A loop-borne tryptophan was the most distinctive residue of the site on ribosomal silencing factor RsfS from Verrucomicrobiota, a surface that also took in several strands and a helical stretch. The binder was a nanobody. Every complex described here was modeled, and every binding outcome was a prediction drawn from those models, not a measurement.

Target sequence: MRERFGVIEMCAHAASEKKAENLVLLDLRGISSWTDFFLIGSALSEPQLKAIASSIREQLRDRLQLQPLSVSGSPASQWIVIDYGGVVAHLFLKEKREFYAIENLWRDAPRLRGPWLDR

Starting nanobody: DVQLVESGGGLVQAGGSLRLSCAASGFTGIVLAMYWGRQAPGKGREWVSGISSVGGTTAYASSVKGRFTISRDNAKNTLYLQMNNLKPEDTALYYCAKEVLGRGSSGVIRLIDYWGQGTQVTVSS

In silico complex, binder last:
Amino acid sequence: MRERFGVIEMCAHAASEKKAENLVLLDLRGISSWTDFFLIGSALSEPQLKAIASSIREQLRDRLQLQPLSVSGSPASQWIVIDYGGVVAHLFLKEKREFYAIENLWRDAPRLRGPWLDR
Amino acid sequence: DVQLVESGGGLVQAGGSLRLSCAASGFTGIVLAMYWGRQAPGKGREWVSGISSVGGTTAYASSVKGRFTISRDNAKNTLYLQMNNLKPEDTALYYCAKEVLGRGSSGVIRLIDYWGQGTQVTVSS
Repeated sequence: MRERFGVIEMCAHAASEKKAENLVLLDLRGISSWTDFFLIGSALSEPQLKAIASSIREQLRDRLQLQPLSVSGSPASQWIVIDYGGVVAHLFLKEKREFYAIENLWRDAPRLRGPWLDR
Repeated sequence: DVQLVESGGGLVQAGGSLRLSCAASGFTGIVLAMYWGRQAPGKGREWVSGISSVGGTTAYASSVKGRFTISRDNAKNTLYLQMNNLKPEDTALYYCAKEVLGRGSSGVIRLIDYWGQGTQVTVSS
């Protein structure tokens, strides 16, 4: 098995396999000192949110031997943050995402399409 | 130090009104939202109302929509909850909270919730 994905591409792929909606990739390089990339995605239910977060963590563990630096939030809080250092995944229930609108904090950041999204 | 101090609770007759206040201080990071939660005796915590930092969007639990109004005064760093048409089932300890996207001591990004100690609201029938 040959890995061609980077960390953000693997996160996006793993989230898509659990039917995460409205995936947005923000390029924060040169804009924020916190991280290089945000992945932002939505779930329709708390069980789906849990499944998306588990898929990301399991695939990065299994395929890239990568553990998160931290995992914050929970399905019950309807927002989960998974920090891989250069990539941070933000997973929300849809209504929670609309409430926080965190992508608007970085309106000037480029919205990227990952290579796997173009295949 | 991060502090959240609630006030304005008390005893009120059903149908009455109260205004809760939450004074906040000592926060770092990106404040994402402020909200009110409550805990009735023998029950788990219930989210009541929130106001987002980006855009000032408000949201309400279905049980309080139309009766409660959340607001903030950024100059005073204070969150408010106007509670009208109070019902006995609104009896609870009311907490103010701030949700922050912060970078911890190890440099990792995480969600951090800060909670006050609460103010008691008791609604008699």

Residues were numbered sequentially along each chain, not by an antibody scheme. Each step made one mutation in the parent, meaning the best design so far, and was judged against it.

## Step 1: Arg110 to Glu

Binder Arg110 in CDR3 was mutated to Glu, reversing its charge. The starting parent could not be placed reliably on RsfS, so none of its residues had assignable contacts. The variant was predicted to bind worse and was dropped. It had no dependable placement either, leaving the loss unexplained.

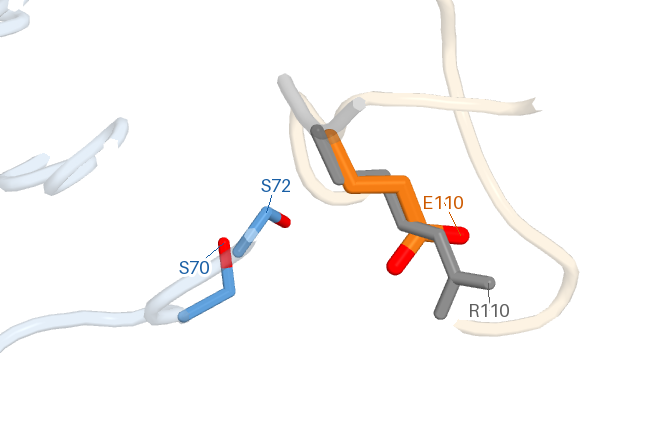
Binder Arg110 to Glu beside target Ser70 and Ser72, with the old side chain gray, the new one orange and target residues blue. These views use one predicted model apiece and draw its polar contacts as dashes; the text follows the consensus of the predictions, so the two can differ.

## Step 2: Ile109 to Leu

Binder Ile109, a CDR3 residue with no established partners, became Leu. Predicted binding was reduced, and the parent stayed. Leucine kept the size and hydrophobicity while moving the branch point, but without a settled complex the cost could not be traced to a contact.

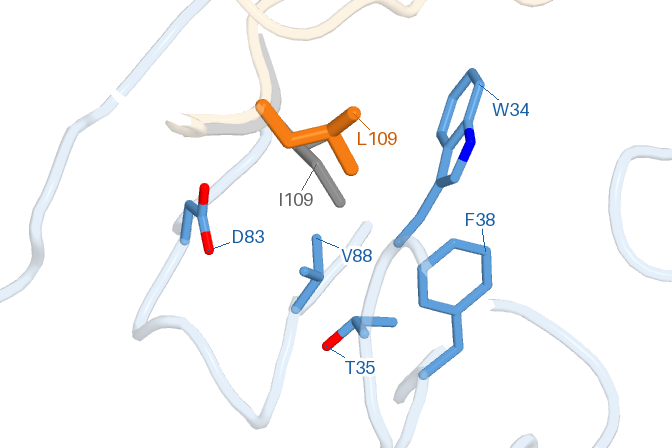
Binder Ile109 to Leu, with target Trp34, Thr35, Phe38, Asp83 and Val88.

## Step 3: Ser52 to Asn

In CDR2, binder Ser52, whose contacts were unknown, was changed to Asn. The mutation was predicted to be tolerated without gain and was not kept. Asn52 lay against target Phe99 and hydrogen-bonded to its backbone, contacts that apparently offered no net advantage over serine.

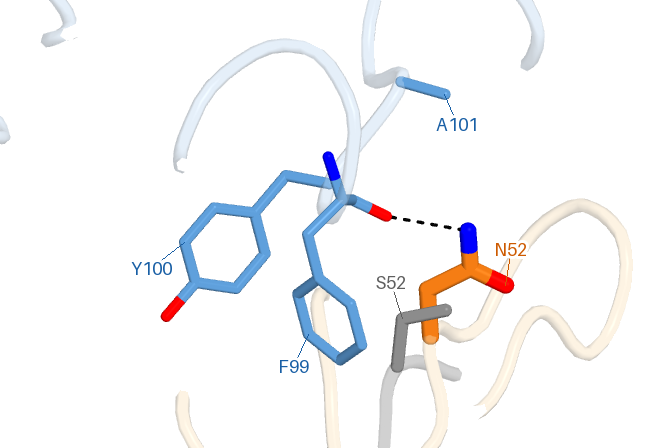
Binder Ser52 to Asn, with target Phe99, Tyr100 and Ala101.

## Step 4: Ala33 to Lys

Binder Ala33 to Lys put a long, charged side chain at a CDR1 position with no defined contacts. This was expected to hurt binding, so alanine remained. Lysine may have been too large or too polar, though the variant's position on the target was too uncertain to tell.

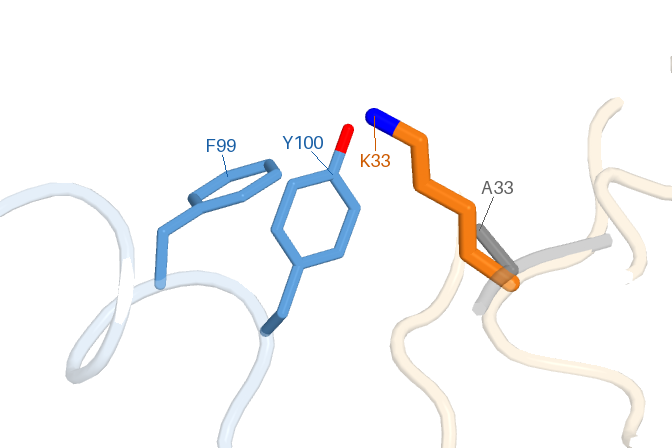
Binder Ala33 to Lys, with the old binder laid onto the new pose beside target Phe99 and Tyr100.

## Step 5: Gly50 to Ala

Binder Gly50 in CDR2, also without known partners, became Ala. Predicted binding was essentially unchanged, and the parent was retained. The added methyl group left the binding arrangement unresolved.

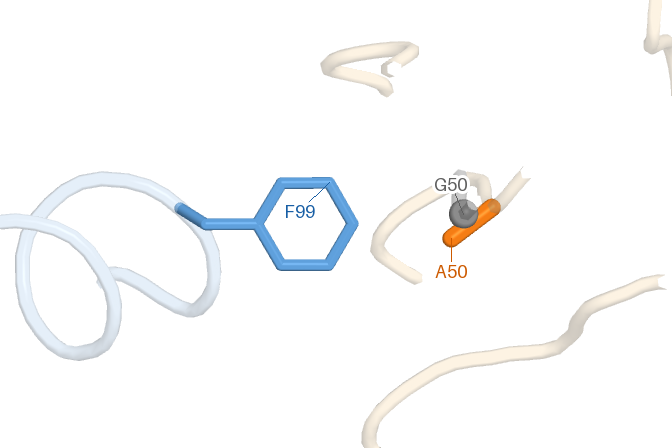
Binder Gly50 to Ala, with target Phe99.

## Step 6: Arg110 to Thr

Binder Arg110, its contacts undefined, was replaced by the short, neutral Thr. The variant was predicted to bind about as well and was set aside. No trustworthy complex emerged, but comparison with Glu suggested that this parent could lose the positive charge more easily than accept a negative one.

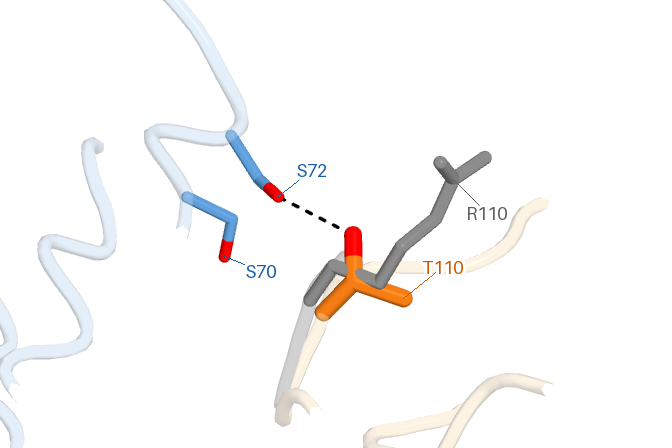
Binder Arg110 to Thr, with target Ser70 and Ser72.

## Step 7: Val108 to Ile

Binder Val108 to Ile enlarged a CDR3 side chain that had no assigned contacts. It was expected neither to help nor to hurt, and was not adopted. The nanobody's placement remained uncertain. Both residues branch next to the backbone and may have constrained the loop similarly.

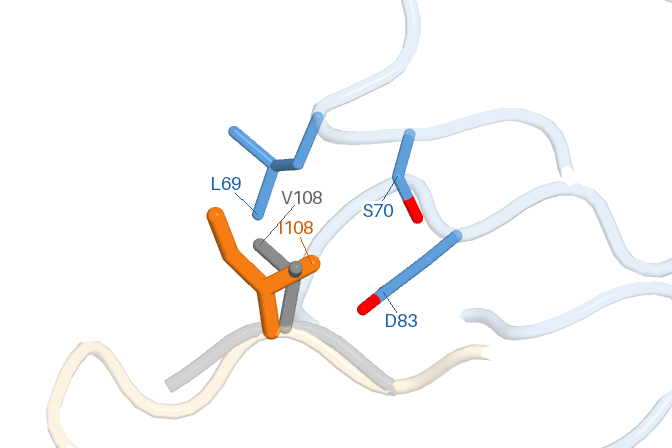
Binder Val108 to Ile, with target Leu69, Ser70 and Asp83.

## Step 8: Ile51 to Arg

Binder Ile51 in CDR2, with no identified target neighbors, was mutated to Arg. Expected affinity stayed about the same, and the parent stood. Arg51 only grazed target Phe99, probably too lightly to matter.

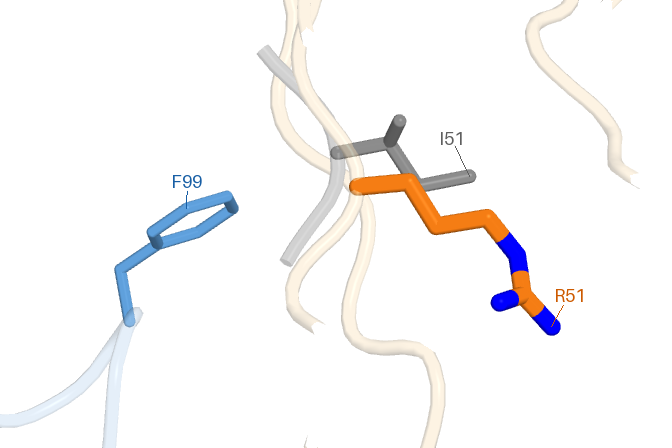
Binder Ile51 to Arg, with target Phe99.

## Step 9: Arg103 to Trp

In CDR3, binder Arg103, whose partners were undetermined, became Trp. The mutation was predicted to be damaging and was discarded. With no reliable geometry, the loss of a flexible, charged side chain could not be separated from the arrival of a bulky ring.

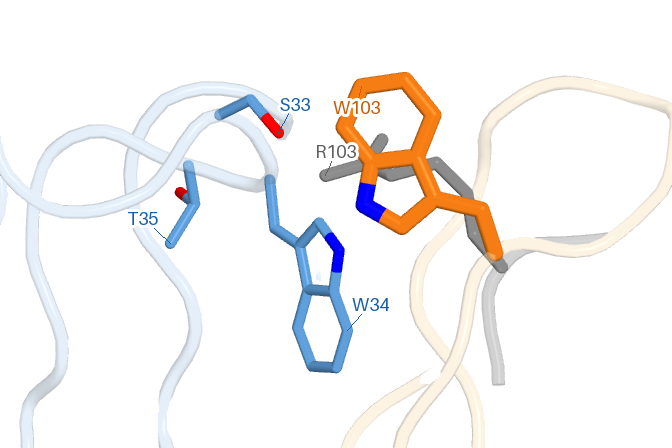
Binder Arg103 to Trp, with target Ser33, Trp34 and Thr35.

## Step 10: Val108 to Gly

Binder Val108 to Gly removed a CDR3 side chain that had no assignable contacts. Predicted binding was greatly improved, and the variant became the parent.

The nanobody now took up a defined position, yet Gly108 only brushed target Leu69, Ser70 and Asp83. Nearby residues made the firmer contacts, including hydrogen bonds from binder Ser106 to the backbone of target Leu69 and from binder Arg110 to target Ser70. Glycine probably acted indirectly, relieving crowding or permitting a backbone turn that Val and Ile disfavored, so that CDR3 could settle against the target's strands.

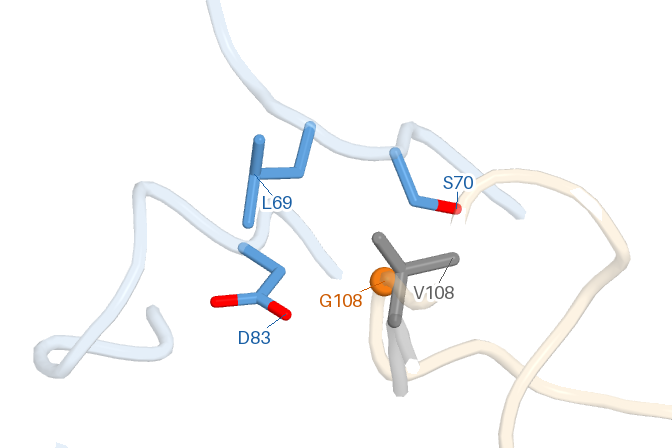
Binder Val108 to Gly, with target Leu69, Ser70 and Asp83.

## Step 11: Leu101 to Val

Binder Leu101 in CDR3, which rested against target Phe38 and His90, was shortened to Val. The variant was predicted to bind far worse than the Gly108 parent, so leucine stayed. The complex lost its defined arrangement. Valine likely lacked the reach to meet those two rings, despite being hydrophobic too.

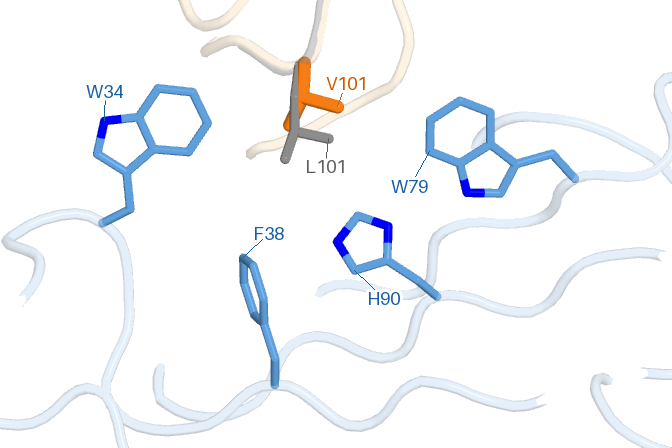
Binder Leu101 to Val, with target Trp34, Phe38, Trp79 and His90.

## Step 12: Ile109 to Thr

Binder Ile109 was changed to Thr. In the parent it nestled among target Trp34, Thr35, Asp83 and Val88, its backbone hydrogen-bonded to Asp83. The mutation was expected to reduce affinity sharply and was rejected.

Thr109 hydrogen-bonded to target Trp34 and Asp83, touched both along with Val81 and Val88, and bonded through its backbone to Ser70 and Asp83. Elsewhere, however, binder Leu101 lost contact with target Phe38, and the hydrogen bonds from binder Ser106 to the target Leu69 backbone and from binder Arg110 to target Ser70 disappeared. New polar bonds apparently could not repay the loss of hydrophobic bulk and the disturbance along the loop.

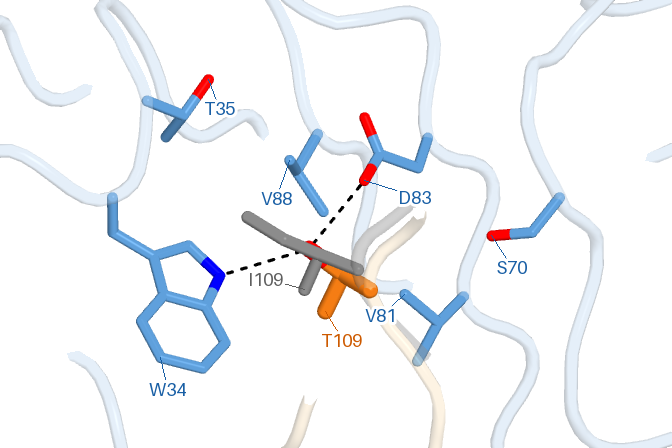
Binder Ile109 to Thr, with target Trp34, Thr35, Ser70, Val81, Asp83 and Val88.

## Step 13: Ile109 to Glu

Binder Ile109 to Glu placed a charge where isoleucine had met target Trp34, Thr35, Asp83 and Val88. This was predicted to be severely damaging and was not carried forward. The nanobody could no longer be placed reliably. Burying a carboxylate among nonpolar groups, close to the target's acidic Asp83, was the likely penalty.

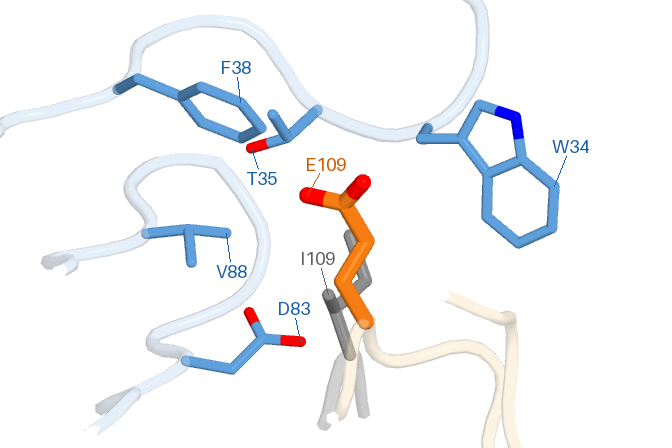
Binder Ile109 to Glu, with target Trp34, Thr35, Phe38, Asp83 and Val88.

## Step 14: Ile109 to Leu

Binder Ile109 to Leu was repeated, now in the Gly108 parent, where isoleucine contacted target Trp34, Thr35, Asp83 and Val88. The mutation was expected to enhance affinity, and this variant became the parent.

Leu109 leaned on target Trp34 and Thr35, and its backbone hydrogen-bonded to Ser70 as well as Asp83. Binder Arg103 gained contact with target Trp34, while binder Arg110 lost a hydrogen bond to the backbone of target Val71. Leucine's shape may have let the loop fit better around the tryptophan. The same mutation had reduced predicted binding in step 2, so its benefit depended on Gly108, perhaps because the loop first had to be seated.

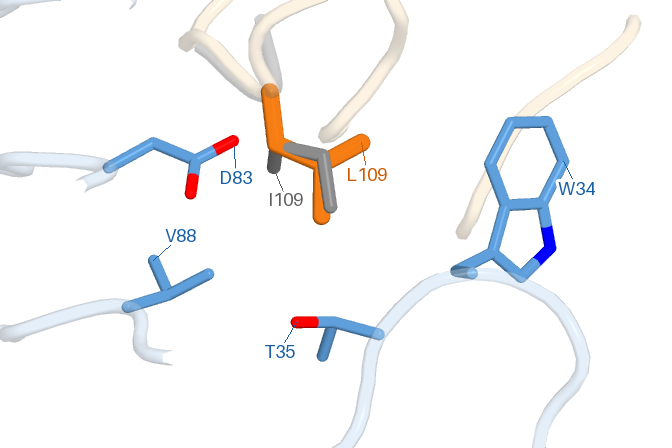
Binder Ile109 to Leu, with target Trp34, Thr35, Asp83 and Val88.

## Step 15: Ile30 to Ser

Binder Ile30 in CDR1, lying against target Trp34 and Trp106, became Ser. Predicted binding was much reduced relative to the Gly108 and Leu109 parent, which was kept. No dependable complex remained. A small hydroxyl side chain probably could not replace the hydrophobic surface that isoleucine offered both tryptophans.

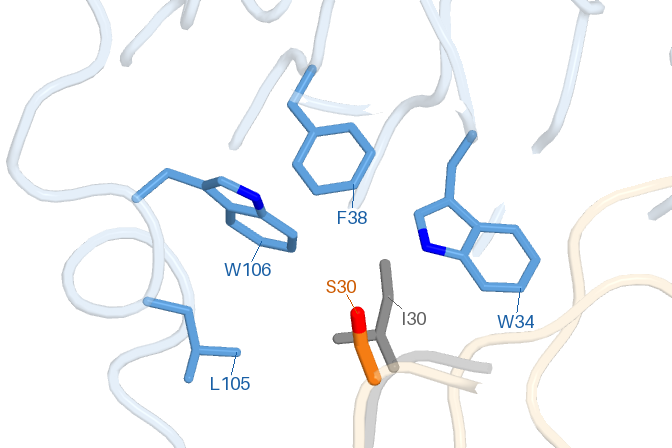
Binder Ile30 to Ser, with target Trp34, Phe38, Leu105 and Trp106.

## Step 16: Gly50 to Tyr

Binder Gly50, in faint contact with target Phe99, was mutated to Tyr. The change was expected to hurt binding badly, and glycine remained. The variant had no settled position on the target. Alanine had been tolerated, albeit in the starting parent, so the likelier problem was a large ring crowding target Phe99 or the nanobody's own residues.

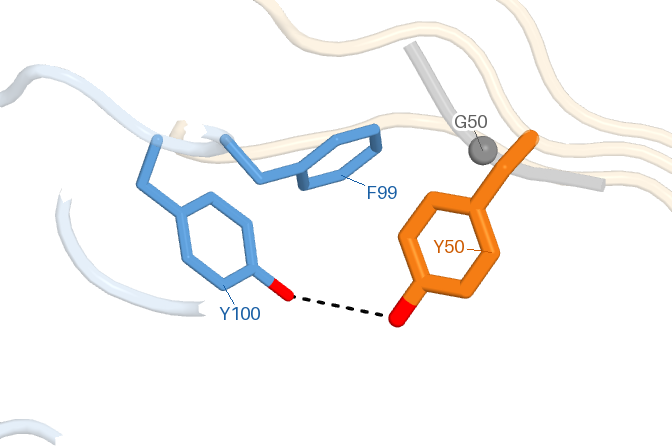
Binder Gly50 to Tyr, with target Phe99 and Tyr100.

## Step 17: Gly29 to Leu

Binder Gly29 in CDR1, which just reached target Trp34, became Leu. The variant was predicted to bind far worse and was dropped. Its contacts could not be assigned. Leucine may have crowded the tryptophan or disfavored a loop shape that positioned binder Ile30.

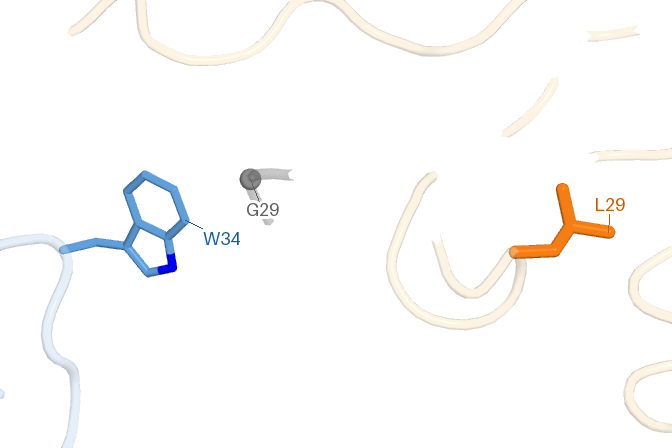
Binder Gly29 to Leu, with the variant laid onto the earlier design's pose beside target Trp34.

## The resulting design

The best design carried Val108 to Gly and Ile109 to Leu. It was predicted to bind far better than the starting nanobody, although its modeled interface was only moderately certain.

Final nanobody: DVQLVESGGGLVQAGGSLRLSCAASGFTGIVLAMYWGRQAPGKGREWVSGISSVGGTTAYASSVKGRFTISRDNAKNTLYLQMNNLKPEDTALYYCAKEVLGRGSSGGLRLIDYWGQGTQVTVSS

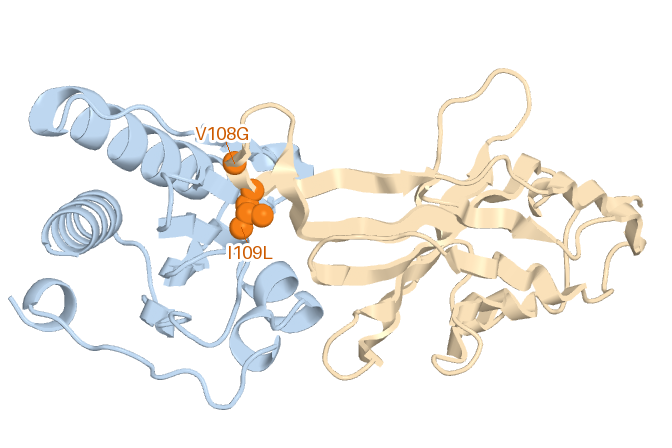
The whole final complex, with the target pale blue, the binder pale orange and the side chains that differ from the start as orange spheres.

## What the predictions favored

CDR3 carried much of the modeled interface. The predictions favored glycine at binder position 108 and, with it, leucine at 109 against target Trp34 and Thr35. Position 101 was best served by leucine's reach to target Phe38 and His90. Binder Arg103 lay on target Trp34 and bonded to its backbone, while binder Leu111 covered target Trp79 and Val81. Hydrogen bonds from binder Ser106, Arg110 and the backbones of 109 and 111 tied the loop to target Leu69, Ser70, Ser72 and Asp83.

In CDR1, the predictions favored a hydrophobic residue at 30 against target Trp34 and Trp106, with glycine beside it at 29. On the helical side, target Phe99 met binder Ser52, Thr57 and Ala59, target Tyr100 met binder Leu32, Ala33 and a hydrogen-bonding Glu99, and target Asn104 and Leu105 met binder Val54. Most of these helix-facing positions were never varied, so their preferences remained open.

The changes to avoid, by these predictions, were polar or acidic residues at binder 109, a small polar residue at 30, a shorter side chain at 101, and bulk at 29 or 50. Lys33, Trp103 and Glu110 were also disfavored, though only tried in the starting nanobody. Overall, the models favored hydrophobic side chains long enough to reach the target's aromatic rings, with small residues nearby that probably gave the loops room to fit.